A tryptophan lies midway along a strand of the target, a bacterial DUF1036 domain-containing protein, and an 86-residue minibinder is modelled with its own first strand running alongside. All structures and outcomes described here are computed, and none has been checked by experiment.

Target sequence: MADVRFTNSHGSRVFVAYMRLDHDCGFCGDPWDVRGWVVLDPGETETRPNDTGNRWFYYYAEGEDGSVWAGPFPAEVRQARFDKCACLGVLQGGVNPYHEVGMRQLDLDRFGGVTFT

Starting binder sequence: MDLLIKYDAENKTATLTITDEDGTRTIEIDSYADLLAAVEEVSGEGNPRLVYFLLRYMLRLFAEKMSEEEKETLRELIREVKRANQ

Here is the predicted structure of the unmutated complex.
């Protein structure tokens, strides 16, 4: 079991959404869990468990100043707290609907986490 | 391909840093024309989901610097790219 580290070395607050392998999400397809948001004030470090120890971990981040860390791996997020199996459909409508972002891939065989600069 | 967008709220401009296996490059965005050029750059690498994200992000942040015609054109492009991604 490995914890994944998120450190904010950026000058404003950073919000992180992440996707990890989660066998409890296998009932509907590929077993990925998408969760947000980790809130990191400048200089703050948070960790999140990666219980399966899977090599591949995914993240997406927005800074309160408008900065964005994105990549080519699609995931559904929303502007509120969420925790959803990726294989489930998204709700239409509502105050904070899900929308697609692009996540970055993190290779946990090489890195223990991410530092936002 | 990874994207980093750094937004400068004081000047209402952004930089887009693109990182791939060949290296890192940065594009300055301070107008609608710069946005379209950045979208073309990302599109040329065959990343349609990143194109969709970039268009939506830029509409959100650059709306104050765009005419109503430019915003509507961008919204239509966003809808087209969304359909193409499905």
């Amino acid at each position: 079991m490995a914890d994944v580290r998120f450190t904010n070395s950026h000058g404003s607050r950073v919000f992180v959404a992440y996707m990890r392998l989660d066998h409890d999400c296998g009932f509907c397809g590929d077993p990925w869990d998408v969760r947000g948001w980790v809130v990191l004030d400048p200089g703050e470090t948070e960790t999140r468990p990666n219980d399966t120890g899977n090599r591949w971990f995914y993240y997406y981040a927005e800074g309160e100043d408008g900065s964005v860390w994105a990549g080519p791996f699609p995931a559904e997020v929303r502007q509120a707290r969420f925790d959803k199996c990726a294989c489930l459909g998204v709700l239409q409508g509502g105050v904070n609907p899900y929308h697609e972002v692009g996540m970055r891939q993190l290779d946990l065989d090489r890195f223990g986490g991410v530092t936002f600069t | 391909m990874d994207l980093l967008i750094k937004y400068d709220a004081e000047n209402k401009t952004a930089t887009l840093t693109i990182t791939d296996e060949d290296g890192t490059r940065t594009i300055e965005i301070d107008s609608y024309a710069d946005l379209l050029a950045a979208v073309e750059e990302v599109s040329g690498e065959g990343n349609p989901r990143l194109v969709y994200f970039l268009l939506r992000y830029m509409l959100r942040l650059f709306a104050e610097k765009m005419s109503e015609e430019e915003k509507e054109t961008l919204r239509e492009l966003i809808r087209e790219v969304k359909r193409a991604n499905q």

Binder Leu3 and Ile5 form backbone hydrogen bonds with target Ala70 and Val68, while binder Leu4 rests on that tryptophan, Trp69. The binder's second helix adds contacts through Arg49, Leu50, Phe53 and Tyr57. Each step modifies the current lead, meaning the best design so far, and is compared with it.

The first step changes binder tyrosine 7 to arginine, and predicted affinity holds steady. Either residue at this first-strand position lies against target Gly66, suggesting that the contact does not require an aromatic ring. The starting design remains the current lead.

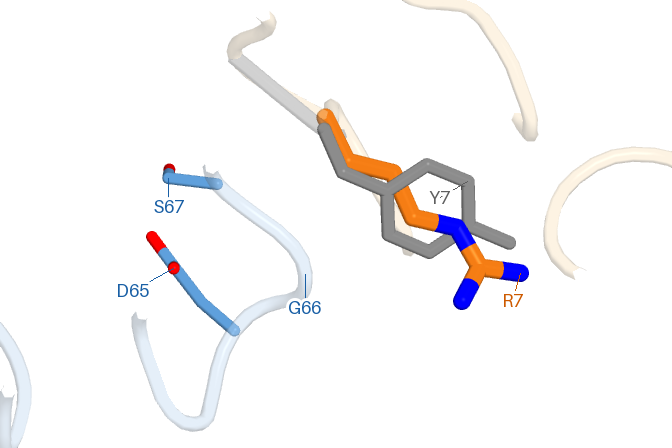
Binder tyrosine 7 to arginine, with the old side chain in gray, the new one in orange, and target Asp65, Gly66 and Ser67 in blue. These views use one predicted model apiece and draw its polar contacts as dashes; the text counts only contacts that most of the models share.

Changing binder lysine 6 to arginine and tyrosine 57 to aspartate makes little difference to the calculation. On the first strand, Arg6 keeps lysine's hydrogen bond to the backbone of target Thr117 but loses target His10. On the second helix, Asp57 gives up tyrosine's hydrogen bond to target Gly66 and only grazes target Tyr60 and Val68. The pair is set aside, though a neutral total can conceal opposing effects.

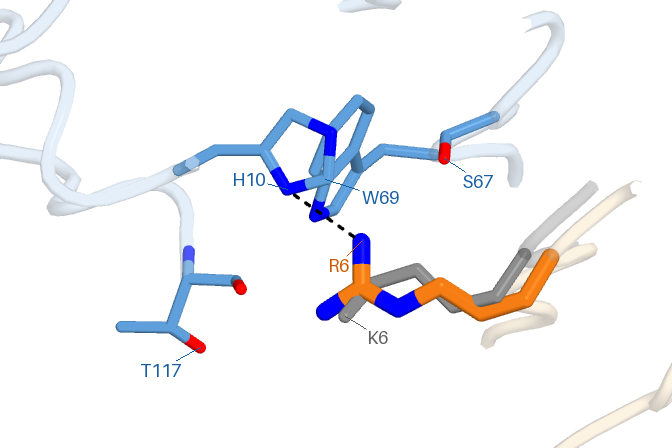
Binder lysine 6 to arginine, near target His10, Ser67, Trp69 and Thr117.

Binder threonine 26 to valine leaves predicted affinity about the same. A methyl replaces a hydroxyl on the third strand, where neither residue makes lasting contact with the target. Threonine stays.

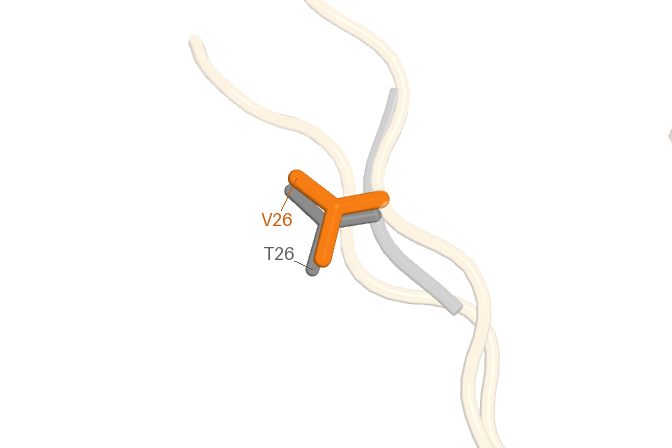
Binder threonine 26 to valine, with no target residue close enough to draw.

The next step combines binder alanine 9 to proline with aspartate 30 to serine, and the calculation has no clear preference. Both positions are in loops: Pro9 gains only a glancing contact with target Asp65, and position 30 stays out of the interface. Neither is adopted here.

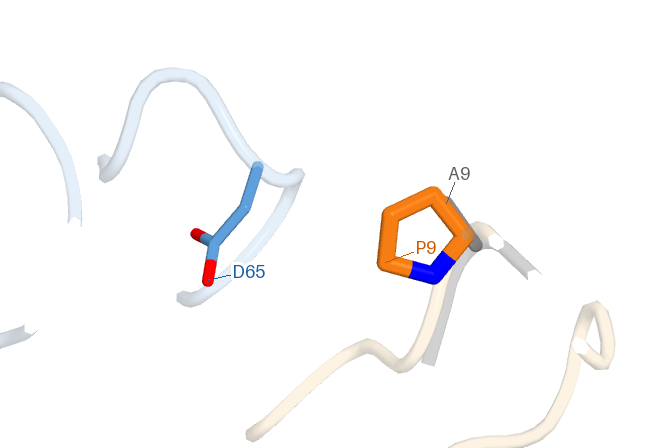
Binder alanine 9 to proline, beside target Asp65.

With binder methionine 58 to leucine, predicted affinity is essentially unchanged. Although the second helix meets the target, neither hydrophobic side chain engages it from this position, and the current lead stands.

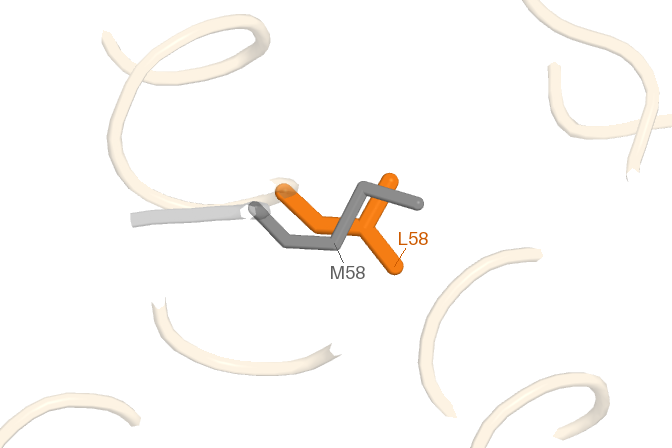
Binder methionine 58 to leucine, with no target residue in range.

When binder alanine 9 to proline is paired with tyrosine 57 to aspartate, predicted affinity increases greatly. Proline settles against target Asp65, where alanine had no stable contact, and nearby binder Tyr7 gains a backbone hydrogen bond to target Ser67. Proline restricts backbone motion, so it may steady the end of the strand.

At position 57, the small aspartate abandons tyrosine's contacts with target Gly66 and merely brushes Val68. Binder Phe53, one helical turn away, moves from target Tyr60 and Val68 to Glu100 and Gly102, as it did in the earlier variant containing Asp57. Removing the bulky tyrosine may let the helix sit differently, but this step cannot divide the credit. Both substitutions are carried forward as the current lead.

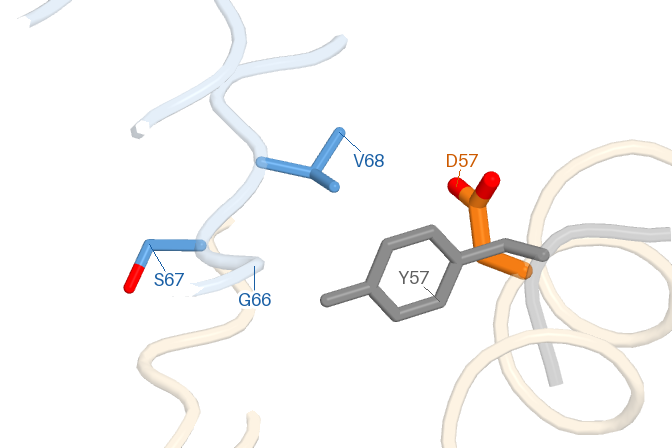
Binder tyrosine 57 to aspartate, near target Gly66, Ser67 and Val68.

Binder asparagine 47 to tryptophan, together with arginine 56 to tyrosine, is strongly disfavored by the calculation. The loop residue at 47 loses its faint contact with target Pro72. On the second helix, arginine's hydrogen bond to the backbone of target Glu100 gives way to tyrosine leaning on target His99. Losing that bond is a plausible cost, although the tryptophan could also be responsible. Both are dropped.

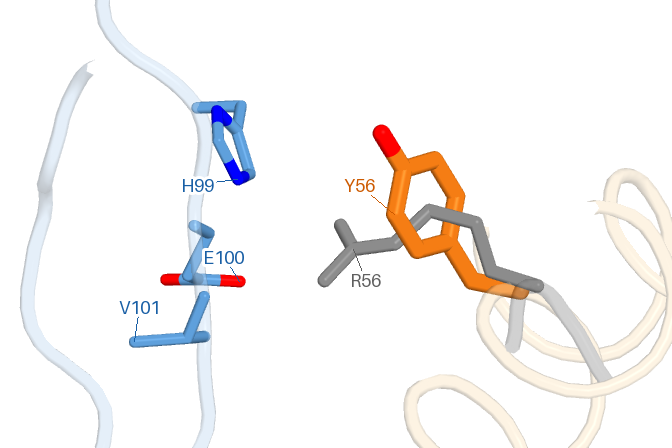
Binder arginine 56 to tyrosine, near target His99, Glu100 and Val101.

On changing binder lysine 6 to arginine and asparagine 47 to aspartate, predicted affinity decreases sharply. Arg6 still bonds to the backbone of target Thr117, and Asp47 meets target Pro72 more fully than asparagine does. These contacts do not explain the loss, and the pair is discarded.

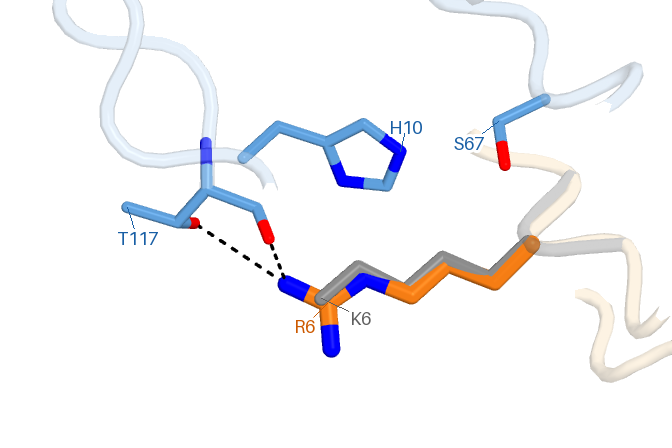
Binder lysine 6 to arginine, alongside target His10, Ser67 and Thr117.

Binder lysine 6 to arginine, now alone, is heavily disfavored by the calculation. Lysine bonds to the backbone of target Thr117, whereas the arginine variant cannot be placed reliably on the target. The charge is the same, so arginine's broader tip may fit less well. Such a penalty could have masked a benefit from Asp57 when those two were paired. Lysine is retained.

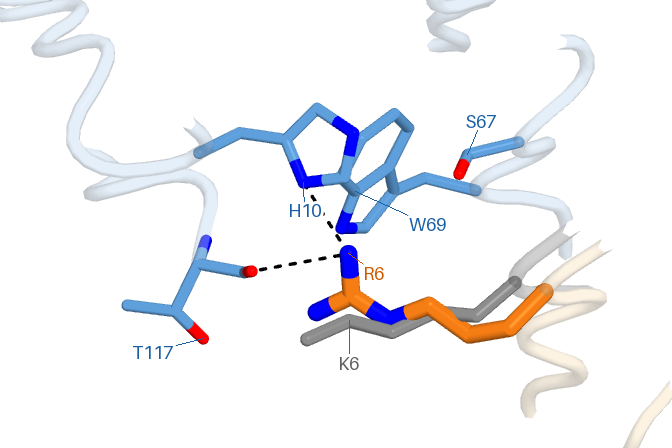
Binder lysine 6 to arginine, shown with target His10, Ser67, Trp69 and Thr117.

Taking binder glutamate 28 to asparagine hardly moves predicted affinity. A negative charge disappears from the third strand, but neither residue has a consistent partner on the target. The current lead is unchanged.

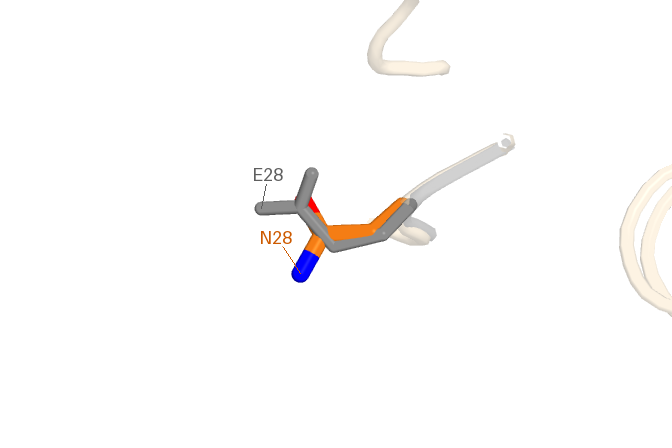
Binder glutamate 28 to asparagine, with no target residue near enough to show.

After binder aspartate 2 to serine, predicted affinity decreases steeply. In the current lead, this first-strand aspartate lies against target Arg104 and forms a salt bridge with it. With serine, the modelled complex becomes uncertain. A short, neutral side chain cannot supply the charge pairing, which probably helps locate the strand, and aspartate stays.

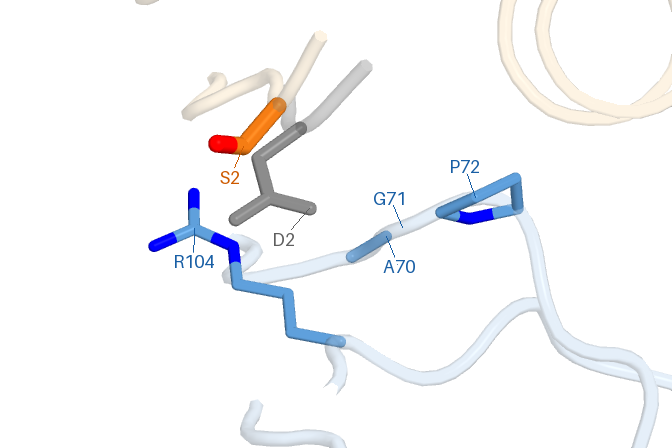
Binder aspartate 2 to serine, near target Ala70, Gly71, Pro72 and Arg104.

Reverting binder aspartate 57 to tyrosine is strongly disfavored by the calculation. Tyrosine recovers its hydrogen bond to target Gly66 and its packing against Val68, while binder Phe53 leaves target Glu100 and Gly102 for Tyr60 and Val68. This isolates position 57: with Pro9 present, aspartate is preferred despite touching the target less, perhaps because of where it lets Phe53 sit. Asp57 is kept.

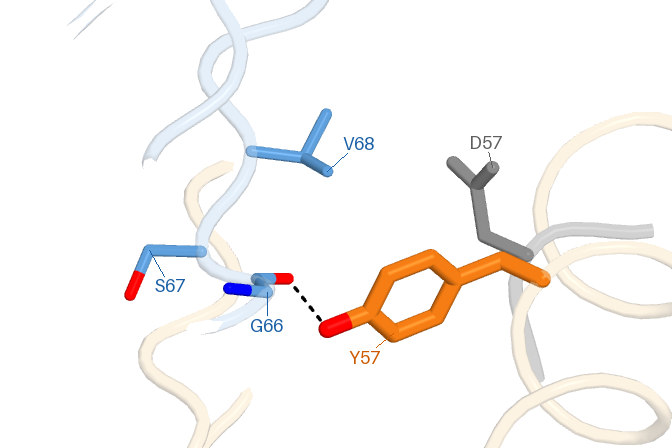
Binder aspartate 57 to tyrosine, beside target Gly66, Ser67 and Val68.

Binder isoleucine 5 to glutamate, with arginine 56 to lysine, brings a large decrease in predicted affinity. Ile5 pairs with and packs against target Val68, and Arg56 bonds to the backbone of target Glu100; the variant has no trustworthy binding arrangement. Glutamate may put charge against a hydrophobic surface, and lysine may not reproduce arginine's bond, but the effects cannot be separated. Neither is kept.

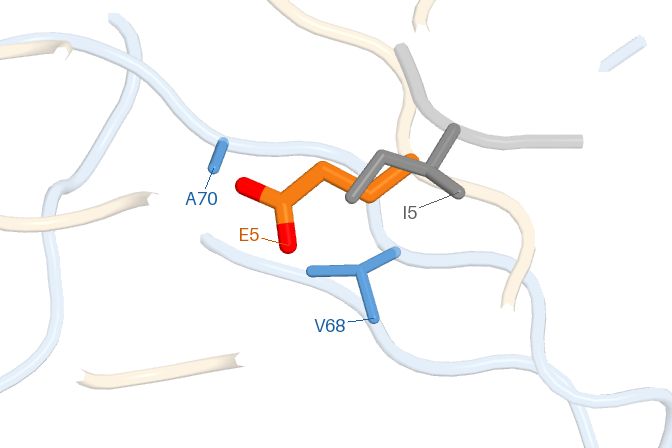
Binder isoleucine 5 to glutamate, near target Val68 and Ala70.

For binder phenylalanine 53 to aspartate, predicted affinity decreases greatly. The ring covers target Glu100, Val101 and Gly102, and without it the binder's placement is uncertain. Aspartate probably both removes that packing surface and brings a like charge close to Glu100. Phenylalanine remains.

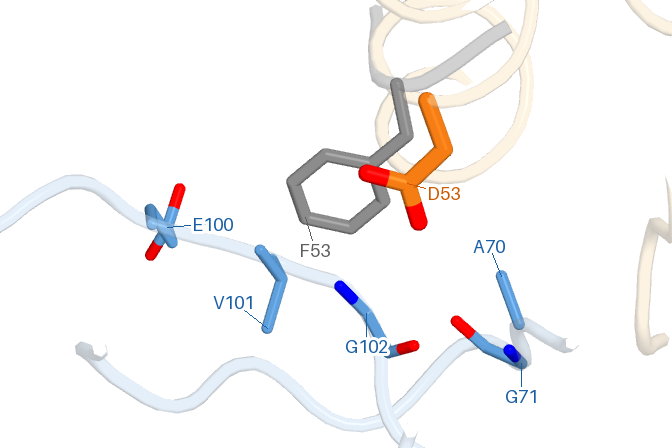
Binder phenylalanine 53 to aspartate, overlaid on the earlier design's pose, with target Ala70, Gly71, Glu100, Val101 and Gly102.

Binder methionine 1 to asparagine is disfavored by a wide margin in the calculation. Both terminal residues only skim target Gly71 and Pro72, and binder Lys6 even regains target His10, so the contacts offer no clear reason. Methionine stays.

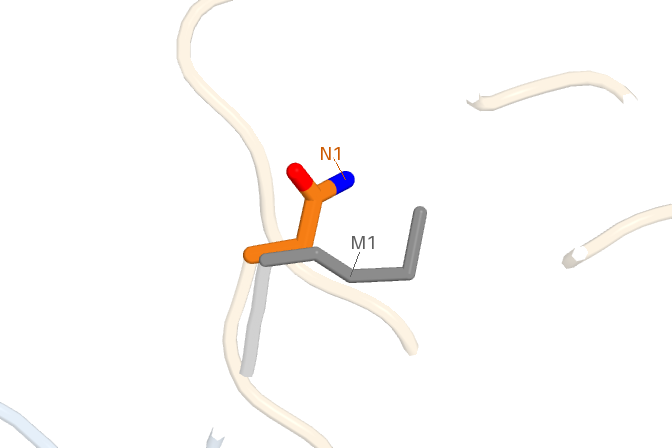
Binder methionine 1 to asparagine, with no target residue close enough to include.

With binder leucine 35 to isoleucine, predicted affinity increases. Neither residue holds a contact with the target from this first-helix position, so the interface does not account for the gain. Branching nearer the backbone might adjust the binder's internal packing. The substitution joins the current lead.

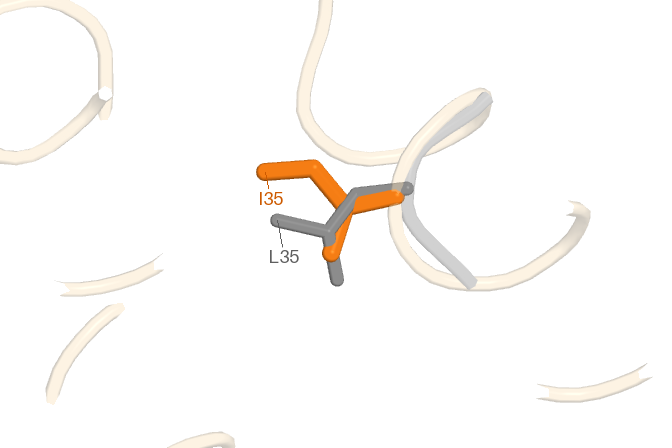
Binder leucine 35 to isoleucine, with no target residue in drawing range.

The best design overall carries alanine 9 to proline, leucine 35 to isoleucine and tyrosine 57 to aspartate. Its interface is modelled with confidence, and its predicted affinity is far above that of the start.

Final binder sequence: MDLLIKYDPENKTATLTITDEDGTRTIEIDSYADILAAVEEVSGEGNPRLVYFLLRDMLRLFAEKMSEEEKETLRELIREVKRANQ

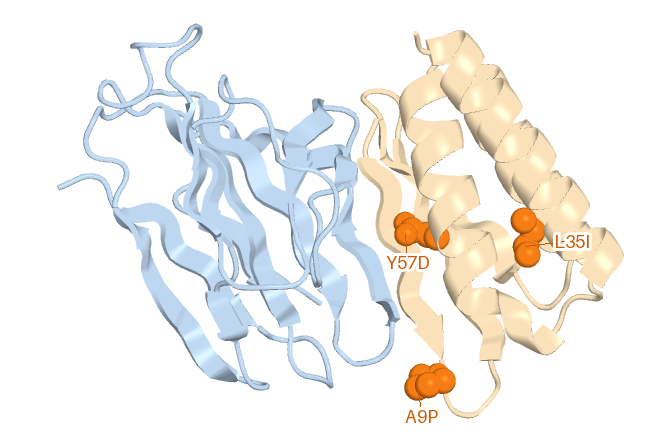
The whole final complex, with the target in pale blue, the binder in pale orange and the side chains that differ from the start as orange spheres.

Against this target, the predictions favor a binder strand that pairs with target Val68 and Ala70, with hydrophobic binder Leu4 and Ile5 against target Trp69 and Val68. On that strand they favor aspartate at position 2, facing target Arg104, and lysine at 6, reaching target Thr117. On the second helix they favor an aromatic ring at 53, over target Glu100 to Gly102, and a small aspartate at 57. Binder Pro9 against target Asp65 and binder Arg56 bonding to target Glu100 belong to the preferred arrangement, although, like Leu4 and Ile5, they are never tested alone. Binder Met1 and Ile35 are favored for reasons the contacts do not reveal. The calculations argue against serine at binder position 2, arginine at 6, aspartate at 53 and tyrosine at 57, and, less certainly, against a charged side chain at 5.